User: The target is a DUF3438 family protein from Enterobacterales.

Target sequence: TLEAVPGVHPVSHHLPGRITTLYPSALLTVTPLAAWGAGGRTVVALKLTSTVSRKVVLDPRALQGNFVTATFQHRWLGPAGTPEDTTTLYLVTEGRPDKAFIAEPARRNATAVHKTGGSVRREVSRAD

Starting minibinder: EEELEDLEDDLSFLVFLDGKGRVFTYPKLDEEDYKEFREIINKINRLLRRLLESDDDDDDEDEDDERELSKLIKEFLELVDRLKKRLR

A model of the two together, with the target as the first chain:
């Protein structure tokens, strides 16, 4: 069609390739896929992938951040390695996505990261 | 093929976060809105998957898919706006 799609266009999401703060869980991983801008709002598509060999049910109340809406393709993940071990989550934000997501921690426990070469006596002694 | 009960576990849930944290609401949808919402999300997901997996060679066909995807995203946002007016 020659009707341009006014107000909606692909944009860069500026999100890290692995997001740990959106749905904190050891049972899945979160990866951004794409984003679109629309009149001051942004739609972000994210892939959620199971890391376990059983069905995982997703709870929308676990989502962290400041979003206008959140929509799951389906609210569960099949066992890792099966065709249904992923789902897509669509988030609508006001403005830029990086302001709506909770920032990834800057090297959680900078002291803990230094434990392998480290100066923090308490944690390093324990690891021995 | 209108078994909403069979589709409820598979269907996307529309959850509104009010910009301040984890506030969840569930839109009250009539059957026609529910069907429209599901169809739009299914089309978006299929095109997105195709574009992400296509990789390279067919740029002209990818341009058509990208344009259609943007159109679907616009329709999705319009539906979201209508549903938000019905929440509460």
């Amino acid at each position: 069609t020659l009707e341009a799609v006014p107000g909606v266009h692909p944009v860069s999401h500026h999100l890290p390739g692995r997001i740990t703060t959106l749905y904190p869980s050891a049972l899945l991983t979160v990866t951004p896929l794409a984003a679109w801008g629309a009149g001051g709002r942004t739609v972000v598509a994210l892939k959620l992938t199971s890391t376990v060999s059983r069905k995982v049910v997703l709870d929308p109340r676990a989502l962290q951040g400041n979003f206008v809406t959140a929509t799951f393709q389906h609210r569960w993940l099949g066992p890792a390695g099966t065709p249904e071990d992923t789902t897509t989550l669509y988030l609508v934000t006001e403005g830029r996505p990086d302001k709506a997501f909770i920032a990834e921690p800057a090297r959680r426990n900078a002291t803990a990261v230094h434990k392998t070469g480290g100066s923090v006596r308490r944690e390093v002694s324990r690891a021995d | 093929e209108e078994e909403l009960e069979d589709l409820e576990d598979d269907l996307s849930f529309l959850v509104f976060l009010d910009g301040k944290g984890r506030v969840f609401t569930y839109p009250k949808l009539d059957e026609e809105d529910y069907k429209e919402f599901r169809e739009i999300i299914n089309k978006i997901n299929r095109l997105l998957r195709r574009l992400l997996e296509s990789d390279d060679d067919d740029d002209d066909e990818d341009e058509d898919d990208e344009r259609e995807l943007s159109k679907l995203i616009k329709e999705f946002l319009e539906l979201v706006d209508r549903l938000k007016k019905r929440l509460r």

Model: All structures and outcomes here are a model's predictions, plausible but untested by experiment.

User: What happens with the binder edits D to P at position 9, V to A at 15 and S to N at 70?

Model: The variant ties with the starting design in silico, so that remains the template. A15 loses packing on target P60 but keeps its backbone hydrogen bond to A70, which may matter more. N70 trades target V8 for P10, while P9 only grazes the target.

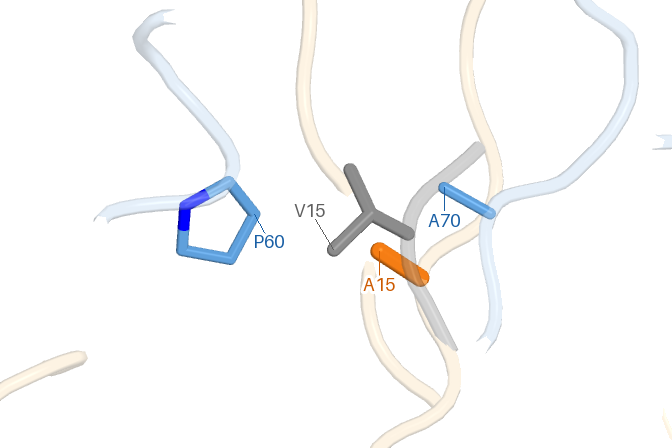
V to A at position 15 near target P60 and A70, with the old side chain gray, the new orange and the target blue. Each close-up shows one of several predicted models, with close polar atoms joined by dashes; the text follows the consensus of the predictions, so the two can differ.

User: And F to V at position 24, R to E at 49 and D to E at 81?

Model: Computed performance is level, and the template stays. V24, on the second strand, gives up the ring's packing on target P60 and R61. E49 loses only glancing contacts, and E81 preserves the salt bridge to target R41.

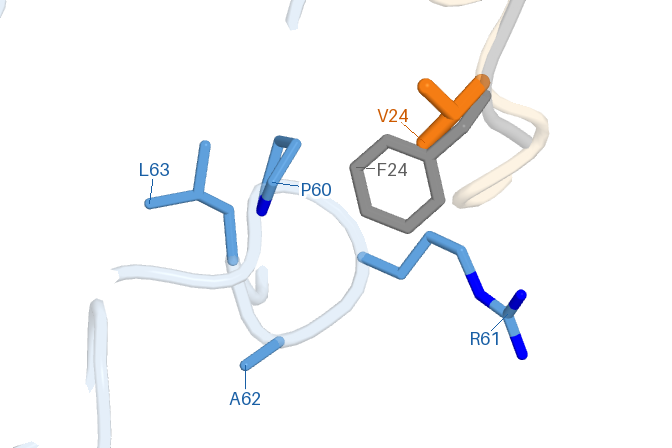
F to V at position 24, with target P60 and R61.

User: L to P at position 14, F to Y at 16 and F to V at 76?

Model: This underperforms badly in silico. Y16 still rests on target T69, but P14 loses most of leucine's packing on T69 and T71, and V76 no longer reaches T71. Proline lacks a backbone NH and may distort the first strand, which pairs with the target.

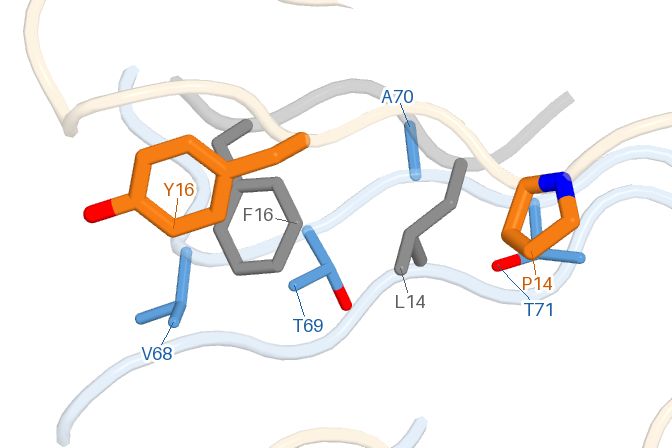
L to P at position 14 and F to Y at 16, with target V68 to T71.

User: L to A at position 11, L to I at 69 and L to D at 77?

Model: The variant falls far below the template in silico, with no reliable bound arrangement. In the template's second helix, L69 lies on target W36, and L77 on V43 and V92. Burying aspartate's charge against those valines is a likely cause, though not an isolated one.

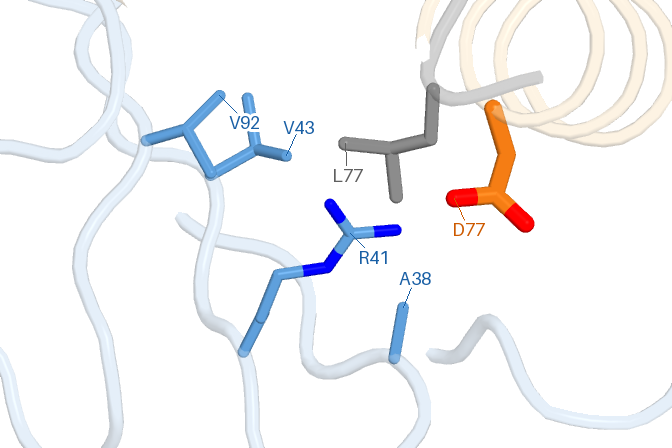
L to D at position 77, overlaid on the template's pose, near target V43 and V92.

User: D to P at position 9, F to V at 24 and E to R at 78?

Model: This outperforms in silico and becomes the template. Loop residue P9 packs and hydrogen-bonds with target W76, and R78 reaches target V5; neither predecessor held a contact. V24 loses target P60 and R61, but binder V23 gains P60. The first two edits also appear in tied variants, so the combination may matter.

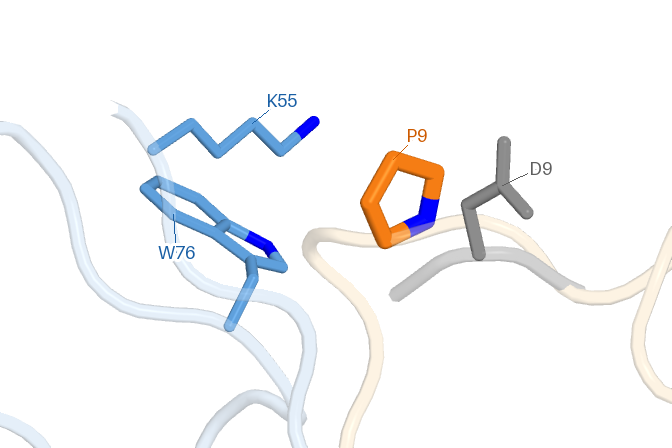
D to P at position 9, with target K55 and W76.

User: E to S at position 1, L to F at 14 and F to L at 16?

Model: It is a draw in silico, leaving the template unchanged. Both strand residues leave target T69: F14 bonds to A70's backbone and L16 to V68's. The strand seems to slip by one residue while staying paired. Position 1 remains free.

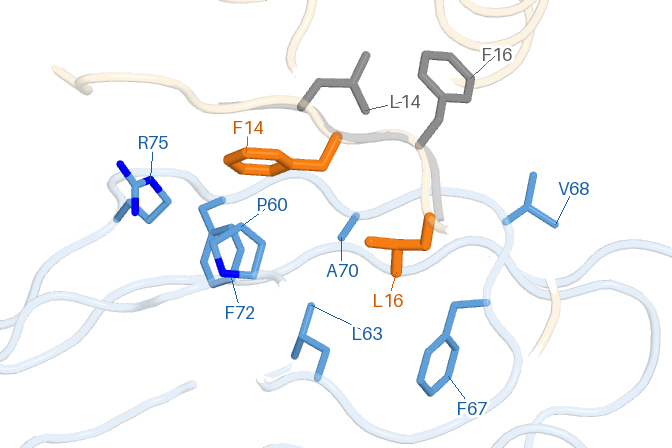
L to F at position 14 and F to L at 16, with target P60, V68, A70 and F72.

User: E to Q at position 2, L to N at 48 and L to I at 69?

Model: That set underperforms in silico. I69 retains target W36, and Q2 touches nothing. N48, in the first helix, keeps W36 but loses L33; a polar amide probably suits this hydrophobic patch poorly.

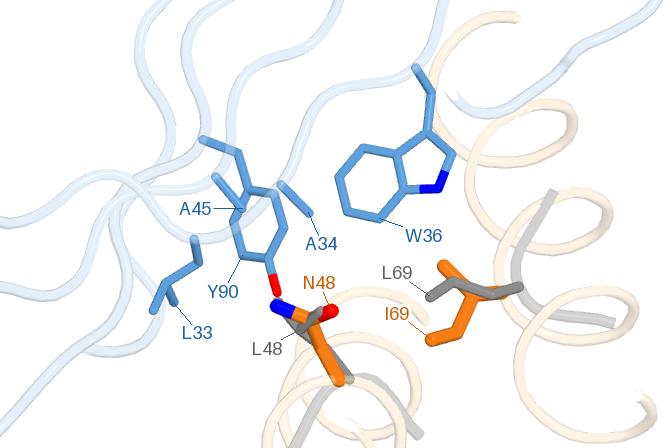
L to N at position 48 and L to I at 69, with target L33 and W36.

User: G to P at position 19, L to A at 52 and K to A at 74?

Model: In silico, it underperforms the template. P19 loses glycine's backbone bond to target F67. The alanines look too short: A52 misses target L33, and A74 keeps V8 but drops V5.

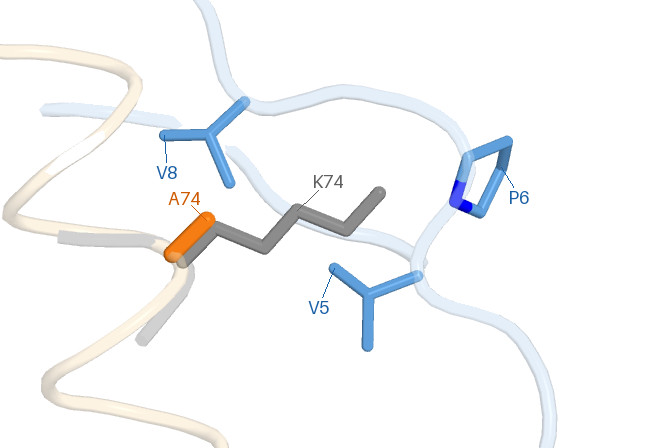
K to A at position 74, with target V5, P6 and V8.

User: D to A at position 10, S to N at 12 and F to H at 76?

Model: The variant underperforms in silico. A10 leaves target W76, and N12 loses serine's hydrogen bond to the Q73 backbone. H76 gains a bond to target T71, apparently too little to offset the loop's losses.

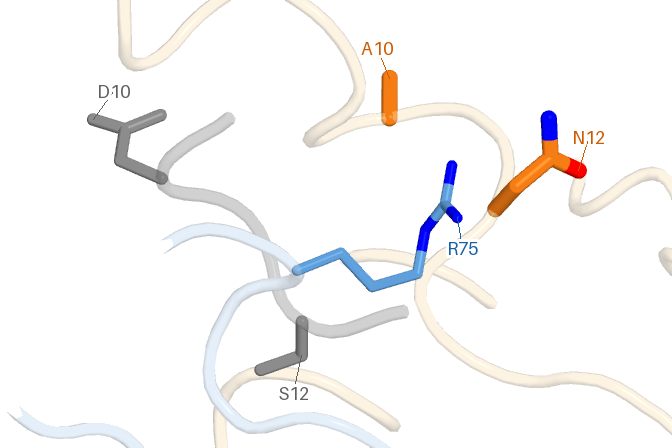
S to N at position 12 and D to A at 10 near target R75, with the old binder overlaid on the new pose.

User: L to I at position 14, G to K at 19 and V to A at 80?

Model: Again it underperforms in silico. I14 and A80 lose touch with target T69, and K19 loses the backbone bond to F67. Both replacements of G19 break that bond, suggesting this loop needs glycine's flexibility.

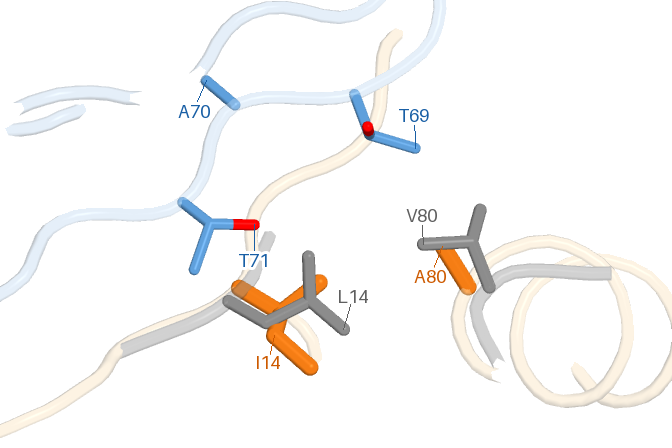
L to I at position 14 and V to A at 80, with target T69 to T71.

User: L to I at position 48, L to Q at 52 and D to I at 59?

Model: Together they underperform in silico. I48 keeps target L33 and W36 and adds Y90, while I59 stays clear. Polar Q52 only brushes L33, possibly weakening that patch, and binder S12 and F13 also lose contacts.

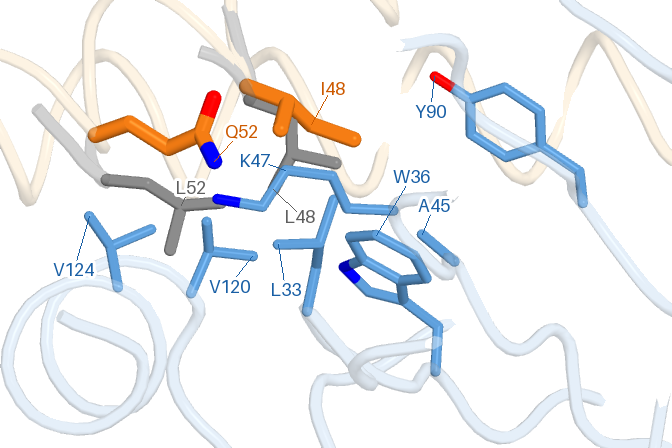
L to I at position 48 and L to Q at 52, with target L33, W36 and Y90.

User: F to W at position 13, I to Y at 41 and D to R at 81?

Model: This underperforms by a wide margin in silico. Y41 expands its contacts around target T71, but W13 loses packing on P60 and R75. R81 forfeits the salt bridge, and binder K84 now sits near target R41, so charge repulsion may contribute.

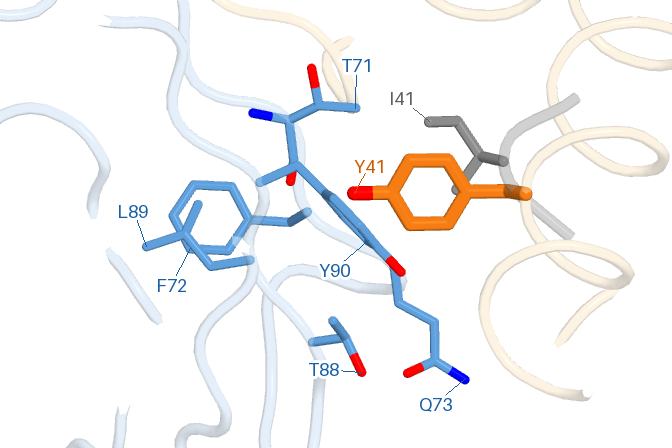
I to Y at position 41, with target T71, F72, Q73 and Y90.

User: L to Q at position 4, V to E at 23 and L to F at 77?

Model: The result underperforms in silico. F77 keeps target V43 and V92, trading V5 for A38 and R41. E23 loses target P60 and R61, and Q4 only faint contacts. The ring may crowd its site, but the cause is unclear.

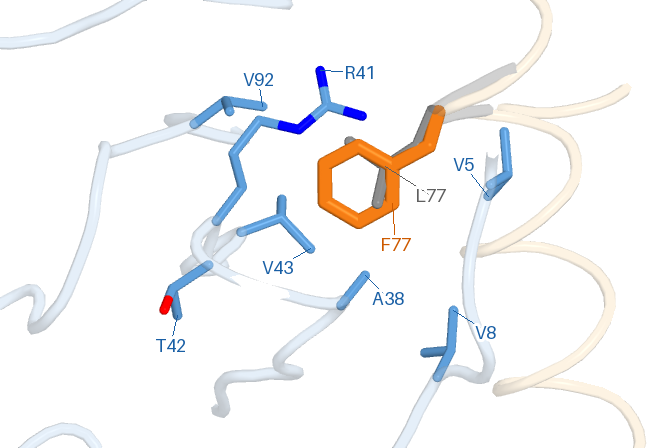
L to F at position 77, with target A38, R41, V43 and V92.

User: L to Y at position 4, E to P at 66 and L to M at 69?

Model: It underperforms in silico, for reasons the edited residues' contacts hardly explain. M69 keeps target W36, and neither Y4 nor P66 engages the target. Proline might disturb the second helix.

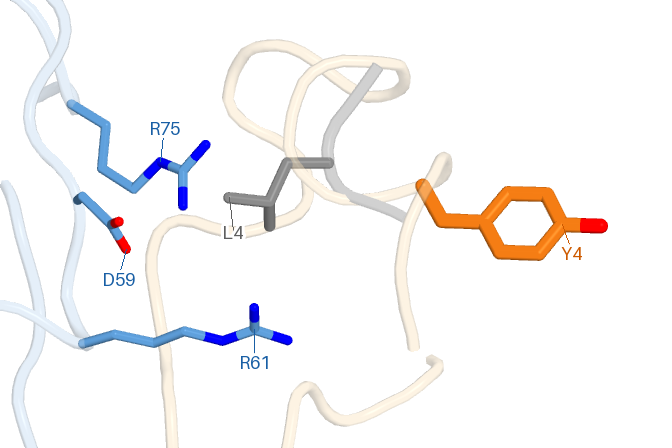
L to Y at position 4, near target D59, R61 and R75.

User: E to D at position 1, F to S at 13 and V to R at 23?

Model: The variant outperforms in silico and takes over as template. S13 sheds packing on target P60 and R75 but keeps its backbone bond to F72. R23 leaves P60 and R61, and D1 is free. Binder L7 now engages target Q73, H74 and E84, so removing the ring may let the loop settle differently.

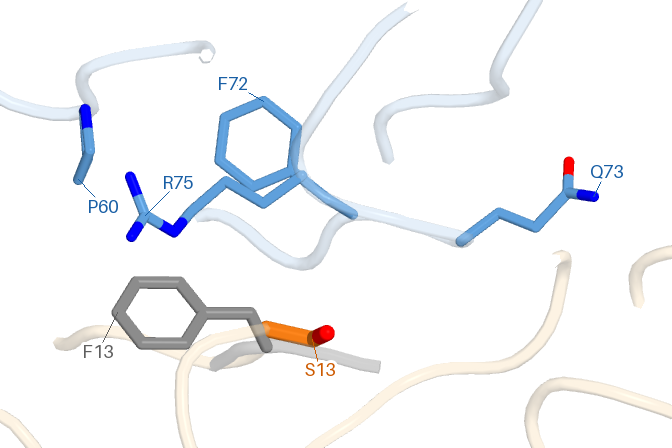
F to S at position 13, with target P60, F72, Q73 and R75.

User: S to V at position 13, R to F at 22 and D to S at 81?

Model: This underperforms the new template in silico. V13 loses the backbone bond to target F72, perhaps because its branching hinders the pairing. S81 loses the R41 salt bridge, F22 makes no lasting contact, and binder L7's new contacts disappear.

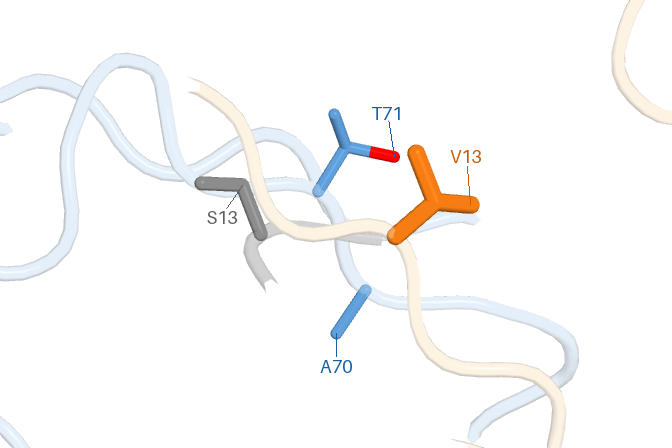
S to V at position 13 near target A70 and T71, with the old binder overlaid on the new pose.

User: Which design is best overall?

Model: The last template, which outperforms the start in silico and carries D1, P9, S13, R23, V24 and R78: DEELEDLEPDLSSLVFLDGKGRRVTYPKLDEEDYKEFREIINKINRLLRRLLESDDDDDDEDEDDERELSKLIKEFLRLVDRLKKRLR

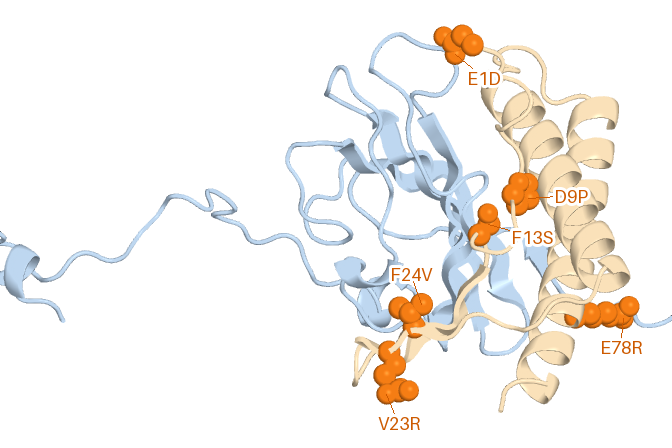
The final complex, with the target pale blue, the binder pale orange and changed side chains as orange spheres.

User: What does this target want from a binder?

Model: The predictions favor backbone pairing, with binder S13, V15 and L17 bonded to target F72, A70 and V68. Ahead of that strand, they favor small polar residues at 12 and 13, with L7 against target H74 and W76.

On the helices, they favor hydrophobic side chains: binder F37, I41 and F76 on target T71; L48, L52 and L69 on L33 and W36; and I73 and L77 around V43. Binder N45 supplies hydrogen bonds to target Q73 and Y90, and an acid at 81, either D or E, pairs with R41.

Since every variant combines edits, the cautions are inferences: avoid proline in the pairing strand, replacing G19, polar residues at 48, 52 or 77, and losing the negative charge at 81.